# Substitutions in a minibinder against ribosomal protein L10

Target, 50S ribosomal protein L10 from Bacilli: MSKAIERKQELVNQIAEEIKASSSVLIADYRGLNVAEVTELRNNMRNEGLTFKVYKNSLVRRAMEQAGIEGLDEVLTGPNAFAFSADDAVAPARVLNDFAKTTRKLRTKSWCYRRKSSRSS

Starting binder, 63 residues: PGDWLFEFIKALDLVPSPRAERRLIRLAARLQNAMMAGDRRETRRADREFMAFVREIEAAHNQ

Here is the predicted structure of the unmutated complex.
């Protein structure tokens, strides 16, 4: 098996676990931010206990399928960053909205995912 | 250059030290400044140096 194929599969599994461990995931388009702005946003997220990462959309799509999440095909277009919150479901949106007050270039695509699952319903 | 901001954010999580972080930020800023200035030759040089350091960080992380 190719090392590249193995590495991608490992990354898909990692993303799926991050999604499942999260109470919320926010997706944002980082185009237009400069180096200082991106670094500040990342630091603000980390200060709130959040994870701020970039992943290729194709890998996230696969991870969401593994996690049973649908309806995000349109959002997973163009360059995306992902903010994961384990405990405080509104923290990603709060941090991003506060940041956007001073950085008008930031475009939040969606508040895409809150943990839910019901097979008994 | 391709999606250098993607590579920057990704590598920023993998830096092994504050010194490496400062260098990564400096190289990314050089590339950004070159692109904003429209200096094609400087952009190519800055992109090569930036991506070389990104690959170095990734290689050290994956060892």
């Amino acid at each position: 098996m190719s090392k590249a194929i193995e590495r991608k599969q490992e990354l898909v599994n990692q993303i799926a676990e991050e999604i499942k461990a999260s109470s919320s995931v926010l997706i944002a388009d980082y185009r237009g931010l400069n180096v200082a702005e991106v670094t500040e946003l990342r630091n603000n997220m980390r200060n709130e206990g959040l994870t701020f990462k970039v992943y290729k959309n194709s890998l996230v799509r696969r991870a969401m399928e593994q996690a049973g999440i649908e309806g995000l095909d349109e959002v997973l277009t163009g360059p995306n960053a992902f903010a994961f919150s384990a405990d405080d479901a509104v923290a990603p949106a709060r941090v991003l909205n506060d940041f956007a007050k001073t950085t008008r270039k930031l475009r939040t695509k969606s508040w895409c995912y809150r943990r839910k699952s019901s097979r008994s319903s | 250059p391709g999606d250098w901001l993607f590579e920057f954010i990704k590598a920023l999580d993998l830096v092994p030290s504050p010194r490496a972080e400062r260098r990564l930020i400096r190289l990314a800023a050089r590339l950004q400044n070159a692109m904003m200035a429209g200096d094609r030759r400087e952009t190519r040089r800055a992109d090569r140096e930036f991506m070389a350091f990104v690959r170095e960080i990734e290689a050290a992380h994956n060892q």

The target site combines a helical face (Val35, Val38, Thr39, Arg42, Arg46), strand residues Phe52 and Lys53, and loop residues including Tyr30, Asn34 and Val54 to Lys56. The binder meets it mainly through its first and second helices. All structures and effects on binding are computed estimates, not measurements.

Each mutant is compared with the parent sequence, the best design up to that point. Substituted residues always belong to the binder.

## 1. Positions 5, 6 and 25

With glutamate in place of Leu5, asparagine in place of Phe6 and methionine in place of Ile25, the binder is predicted to be far inferior. No reliable complex emerges. Leu5 lies against target Tyr30 and Phe6 against Val54, Tyr55 and Lys56, whereas Ile25 only grazes the target. Polar replacements plausibly give up hydrophobic packing.

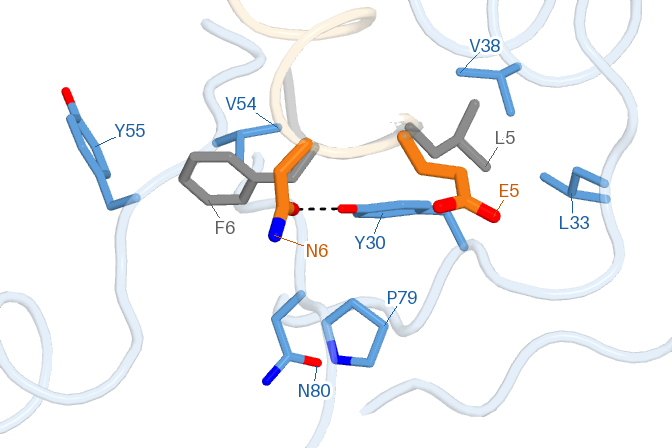
Asn6 and Glu5 near target Tyr30, Val54 and Tyr55, with old side chains gray, new ones orange and target residues blue. Here and below, any dashes link polar atoms that lie close in one sampled model; a bond that most other predictions lack is treated as absent in the text.

## 2. Positions 3, 5 and 32

The mutant with lysine in place of both Asp3 and Leu5 and arginine in place of Gln32 seems, by prediction, to bind far less strongly. Its placement is uncertain. In the parent sequence, Asp3 hydrogen-bonds to target Tyr30 and Gln32 to the Val35 backbone. Lysine cannot accept a hydrogen bond as aspartate can, and suits Leu5's nonpolar contact poorly.

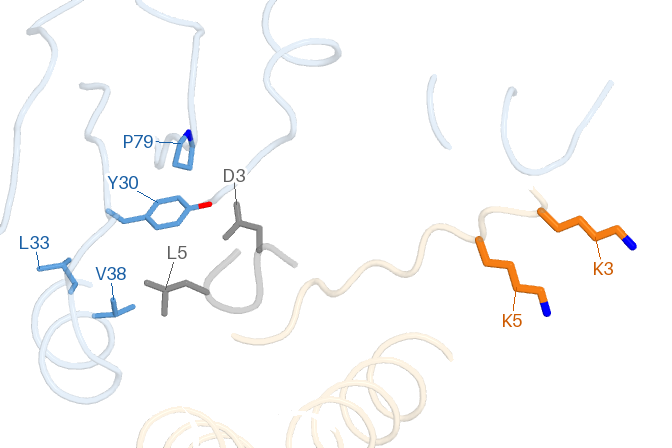
Lys5 and Lys3, overlaid on the parent pose, near target Tyr30 and Leu33.

## 3. Positions 6, 10 and 13

Per the model, glycine in place of Phe6, arginine in place of Lys10 and asparagine in place of Asp13 probably lower affinity. Gly6 only brushes target Tyr30 and Val54, and position 10 stays marginal. Asn13 trades the salt bridge with target Arg42 for a hydrogen bond to the Phe52 backbone. The missing ring is a likely cost, though it is not isolated.

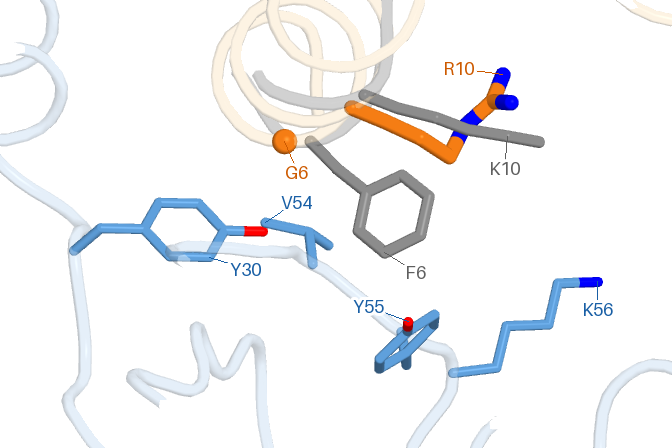
Gly6 and Arg10 near target Tyr30, Val54, Tyr55 and Lys56.

## 4. Positions 8, 9 and 13

With tyrosine in place of Phe8, valine in place of Ile9 and glutamate in place of Asp13, predicted affinity is severely compromised. Tyr8 still packs against target Val35 and Val38 and adds a hydrogen bond to Thr39, while Glu13 keeps the Arg42 salt bridge. The shorter Val9 no longer reaches target Tyr30 or Phe52, so it may leave the interface underfilled.

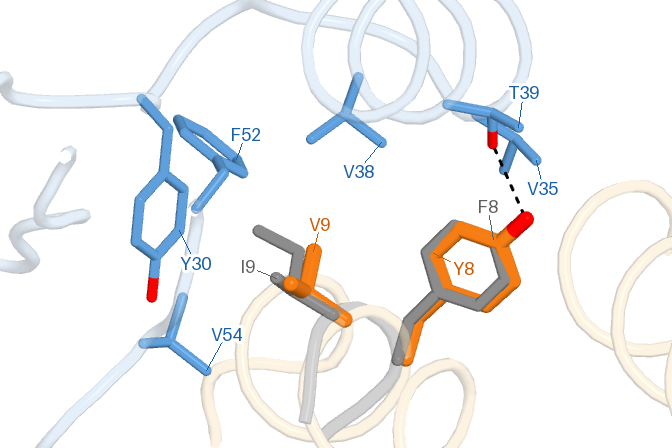
Val9 and Tyr8 among target Tyr30, Val35, Val38, Thr39 and Val54.

## 5. Positions 3, 5 and 21

For valine in place of Asp3, isoleucine in place of Leu5 and tyrosine in place of Glu21, the modelled interface binds much worse. The binder finds no dependable position. Valine cannot reproduce Asp3's hydrogen bond to target Tyr30, and isoleucine branches differently against the same ring. Glu21 merely skims target Arg42.

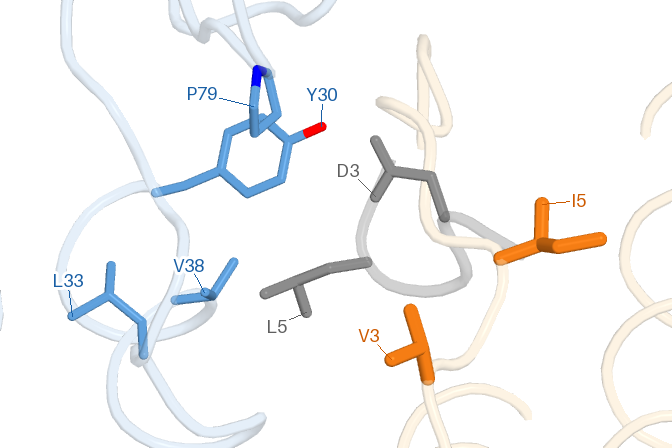
Ile5 and Val3, overlaid on the parent pose, near target Tyr30 and Val38.

## 6. Positions 3, 8 and 28

The mutant with asparagine in place of Asp3, histidine in place of Phe8 and lysine in place of Ala28 looks like a much worse binder in the prediction. Its docking is unresolved. Phe8 and Ala28 both rest on target Val35, which probably suits neither a polar ring nor a long, charged chain. Asparagine also removes the charge beside target Tyr30.

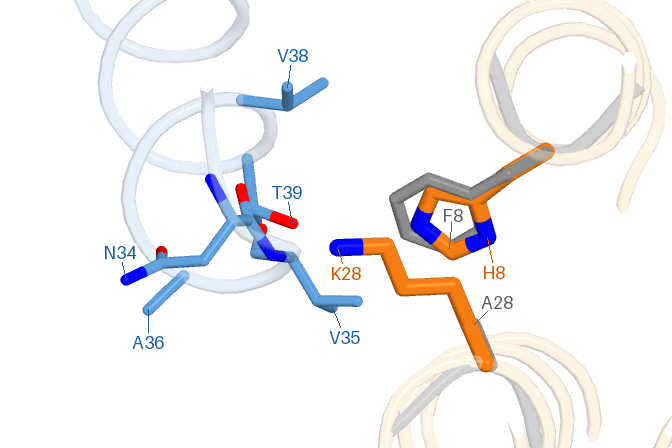
His8 and Lys28, overlaid on the parent pose, near target Val35 and Val38.

## 7. Positions 6, 12 and 28

With tyrosine in place of Phe6, glutamate in place of Leu12 and lysine in place of Ala28, the binder is expected to prove far inferior. No trustworthy arrangement appears. Leu12 packs against target Arg42 and hydrogen-bonds to it through its backbone. Glutamate could pair with that arginine, but any benefit may be outweighed by lost packing, the hydroxyl on Tyr6 or crowding by Lys28.

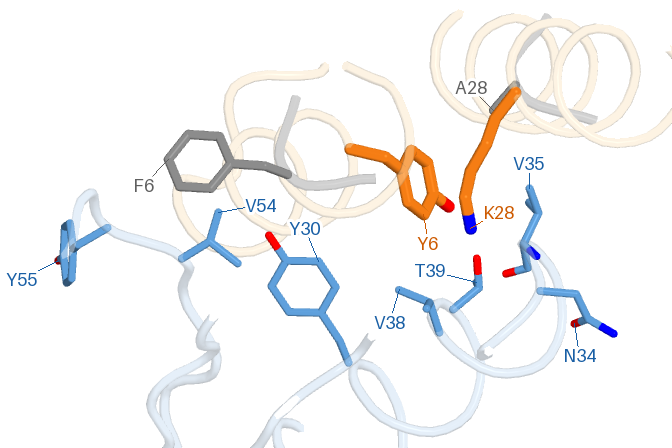
Tyr6 and Lys28, overlaid on the parent pose, near target Val35, Val54 and Tyr55.

## 8. Positions 20 and 29

The mutant with threonine in place of Ala20 and leucine in place of Ala29 seems, by prediction, to bind more strongly. Ala29 hardly reaches target Val35, whereas Leu29 packs against it, plausibly burying more nonpolar surface. Position 20 makes no stable contact in either form, although an indirect effect is possible. Both substitutions enter the parent sequence.

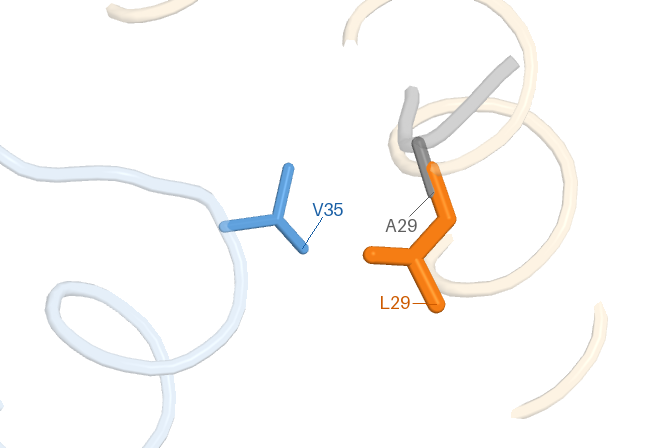
Leu29 beside target Val35.

## 9. Positions 21 and 28

Per the model, alanine in place of Glu21 and arginine in place of Ala28 probably lower affinity sharply. The binding geometry becomes uncertain. Glu21 now only grazes target Arg46, so suspicion falls on Ala28. As with lysine, a large cation there may not fit against target Val35.

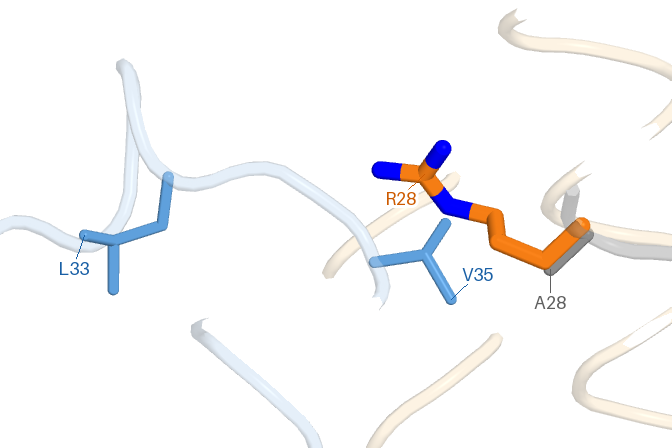
Arg28, overlaid on the parent pose, near target Leu33 and Val35.

## 10. Positions 6, 8 and 32

With tryptophan in place of both Phe6 and Phe8 and tyrosine in place of Gln32, predicted affinity is heavily compromised. No convincing complex forms. In this parent sequence, Phe6 touches target Tyr30 as well as Val54 to Lys56, and Phe8 covers Val35 and Val38. Larger rings may overfill these positions, and tyrosine may miss Gln32's hydrogen bond.

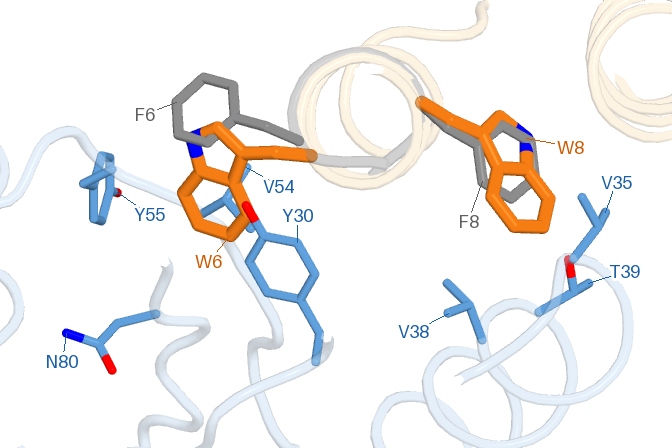
Trp6 and Trp8, overlaid on the parent pose, near target Tyr30, Val35, Val38 and Tyr55.

## 11. Positions 29, 32 and 62

For isoleucine in place of Leu29, tyrosine in place of Gln32 and histidine in place of Asn62, the computed interface binds far worse. The pose is unreliable. Gln32 fits against target Asn34 and Val35, where a rigid ring may not, and isoleucine reshapes the neighboring Val35 contact. Asn62, in the third helix, scarcely meets target Arg7.

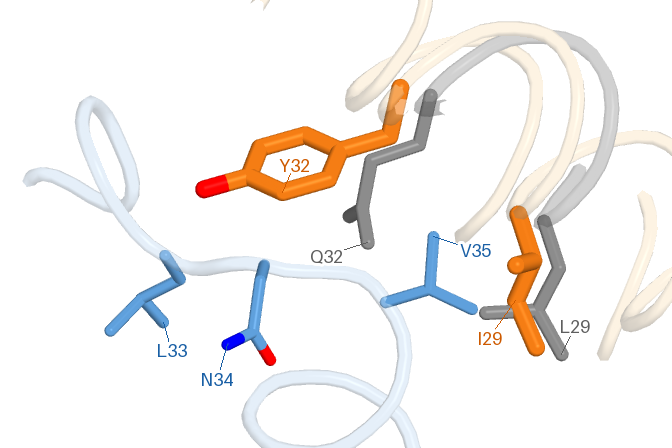
Tyr32 and Ile29 near target Leu33, Asn34 and Val35.

## 12. Positions 12, 21 and 29

The mutant with glycine in place of Leu12, glutamine in place of Glu21 and phenylalanine in place of Leu29 looks like a far worse binder in the model. It cannot be placed with confidence. Glycine removes the side chain lying on target Arg42 and tends to destabilize helices, while phenylalanine may be too bulky beside target Val35.

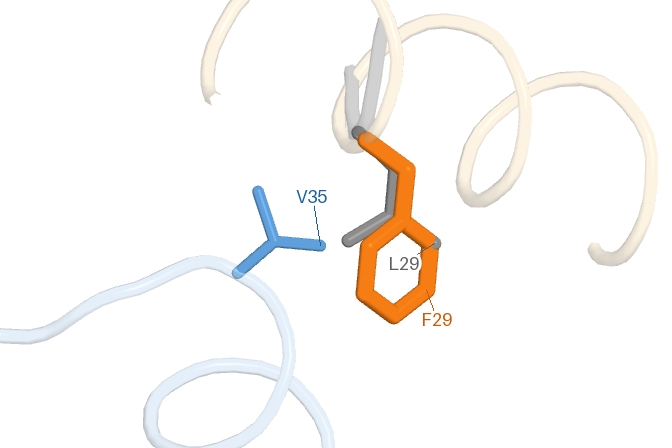
Phe29, overlaid on the parent pose, beside target Val35.

## 13. Positions 13, 29 and 62

With tryptophan in place of Asp13, alanine in place of Leu29 and aspartate in place of Asn62, the binder is predicted to be about equivalent. Asp13's salt bridges, here to target Arg42 and Lys53, give way to Trp13 packing against Arg42, Thr51 and Phe52, with a hydrogen bond to the Phe52 backbone. Ala29 largely loses target Val35, and Asp62 has no stable contact. Gains and losses may cancel. The parent sequence is retained.

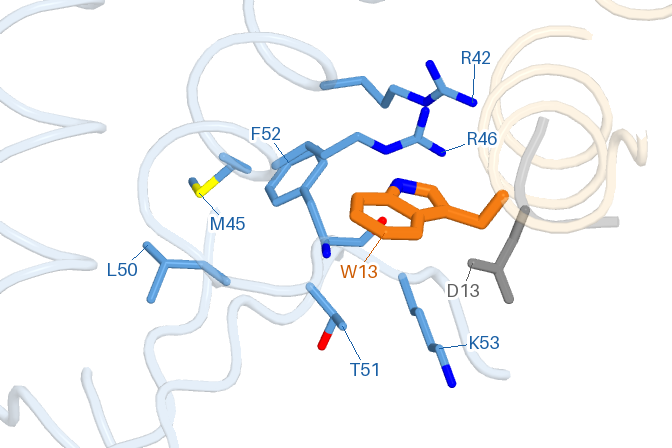
Trp13 near target Arg42, Thr51, Phe52 and Lys53.

## 14. Positions 3 and 32

The mutant with proline in place of Asp3 and arginine in place of Gln32 seems to bind much less strongly in the model. Its orientation is poorly defined. Proline cannot supply Asp3's hydrogen bond to target Tyr30, and the longer arginine may miss the Val35 backbone. Either loss could be responsible.

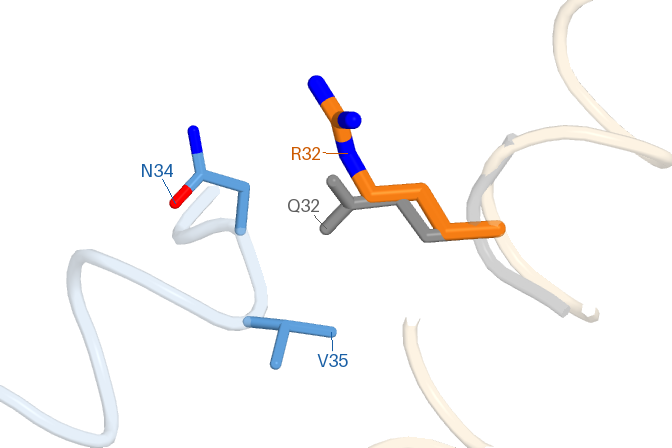
Arg32 near target Asn34 and Val35.

## 15. Positions 5, 6 and 13

Per the model, lysine in place of Leu5, arginine in place of Phe6 and glutamate in place of Asp13 probably reduce affinity greatly. No well-defined complex results. Glutamate preserves the charge facing target Arg42, but cations now replace the hydrophobic groups on Tyr30 and Val54. Arg6 may also be repelled by target Lys56.

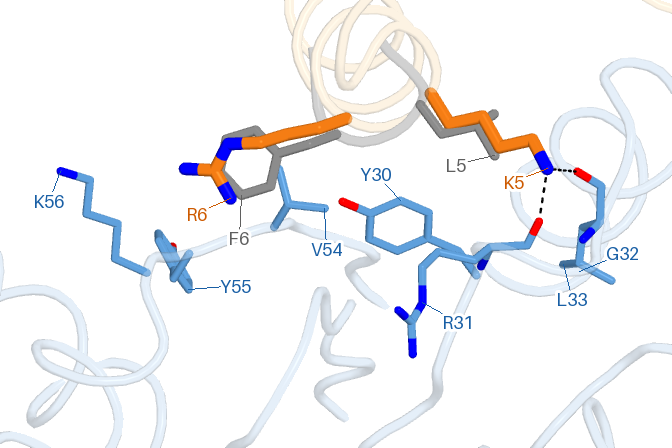
Arg6 and Lys5 near target Tyr30, Val54, Tyr55 and Lys56.

## 16. Positions 13 and 21

With proline in place of Asp13 and glutamine in place of Glu21, expected affinity is badly compromised. The binder's position is left in doubt. Both substitutions remove negative charge near target arginines. The mutant containing Trp13 suggests that the salt bridges are replaceable, but proline probably offers little substitute packing and may distort the first helix.

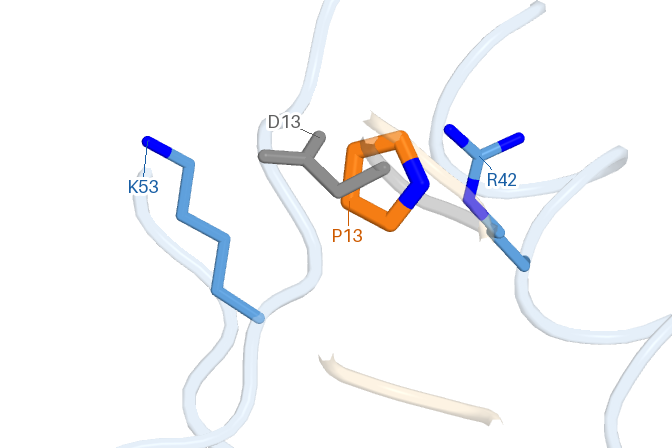
Pro13, overlaid on the parent pose, near target Arg42 and Lys53.

## 17. Positions 9, 14 and 18

For methionine in place of Ile9, glutamate in place of Leu14 and lysine in place of Pro18, the modelled interface binds better. Met9 keeps target Tyr30, Val38 and Val54 but loses Phe52, and positions 14 and 18 make no lasting contact before or after. The contacts do not explain the gain, which might reflect methionine's flexibility or changes within the binder. All three substitutions are carried forward.

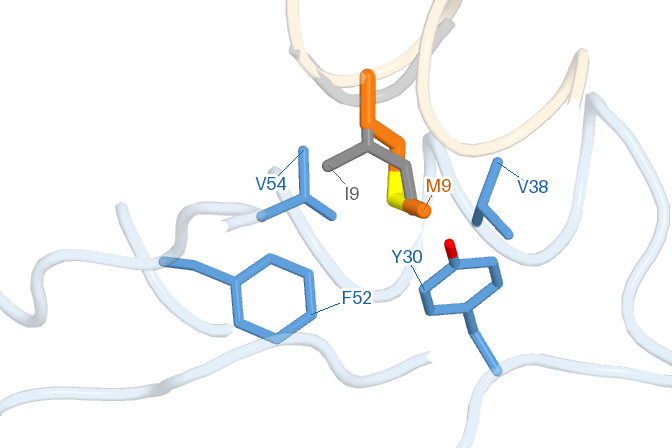
Met9 among target Tyr30, Val38, Phe52 and Val54.

## 18. Positions 9 and 12

The mutant with threonine in place of Met9 and valine in place of Leu12 looks like a much worse binder in the prediction. It has no reliable pose. Both replacements are shorter, β-branched and less favorable in helices. Thr9 probably cannot span target Tyr30, Val38 and Val54, and Val12 may fall short of Arg42.

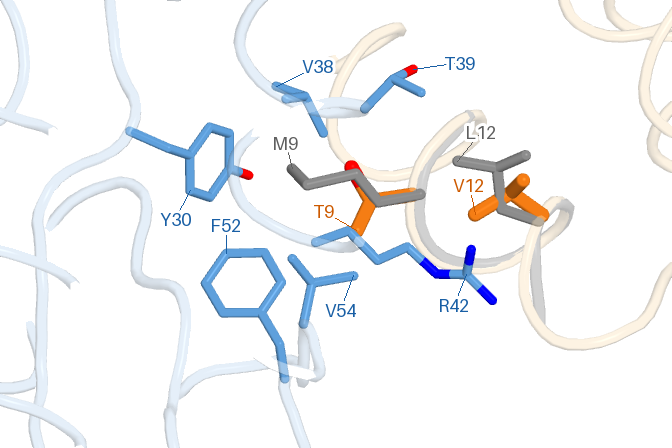
Thr9 and Val12 near target Tyr30, Val38, Arg42 and Val54.

## The resulting design

The best design overall is mutant 17: PGDWLFEFMKALDEVPSKRTERRLIRLALRLQNAMMAGDRRETRRADREFMAFVREIEAAHNQ

It differs from the start by Met9, Glu14, Lys18, Thr20 and Leu29. It is predicted to bind far better, and its interface is modelled with confidence.

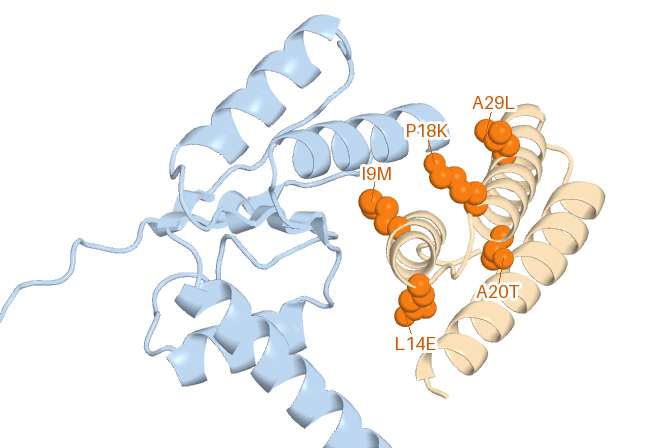
The whole final complex, with the target pale blue, the binder pale orange and side chains that differ from the start as orange spheres.

## What the target favors

Because substitutions come in groups, preferences at single positions are inferences. The predictions favor a hydrophobic first helix: Trp4 and Phe8 on target Val35, Leu5 on Tyr30 and Val38, Phe6 along Val54 to Lys56, and Leu12 on Arg42. Position 9 appears to need enough nonpolar reach to span target Tyr30, Val38 and Val54, as methionine and isoleucine do. On the second helix, a small Ala28 and a medium-sized Leu29 suit target Val35.

The favored polar contacts are Asp3 with target Tyr30, Gln32 with the Val35 backbone and Asp13 with Arg42, although tryptophan may be tolerated at 13. The predictions argue against polar or charged groups at 5, 6 and 8, larger rings at 6 and 8, short side chains at 9 and 12, proline at 13, and bulky replacements at 28 and 32.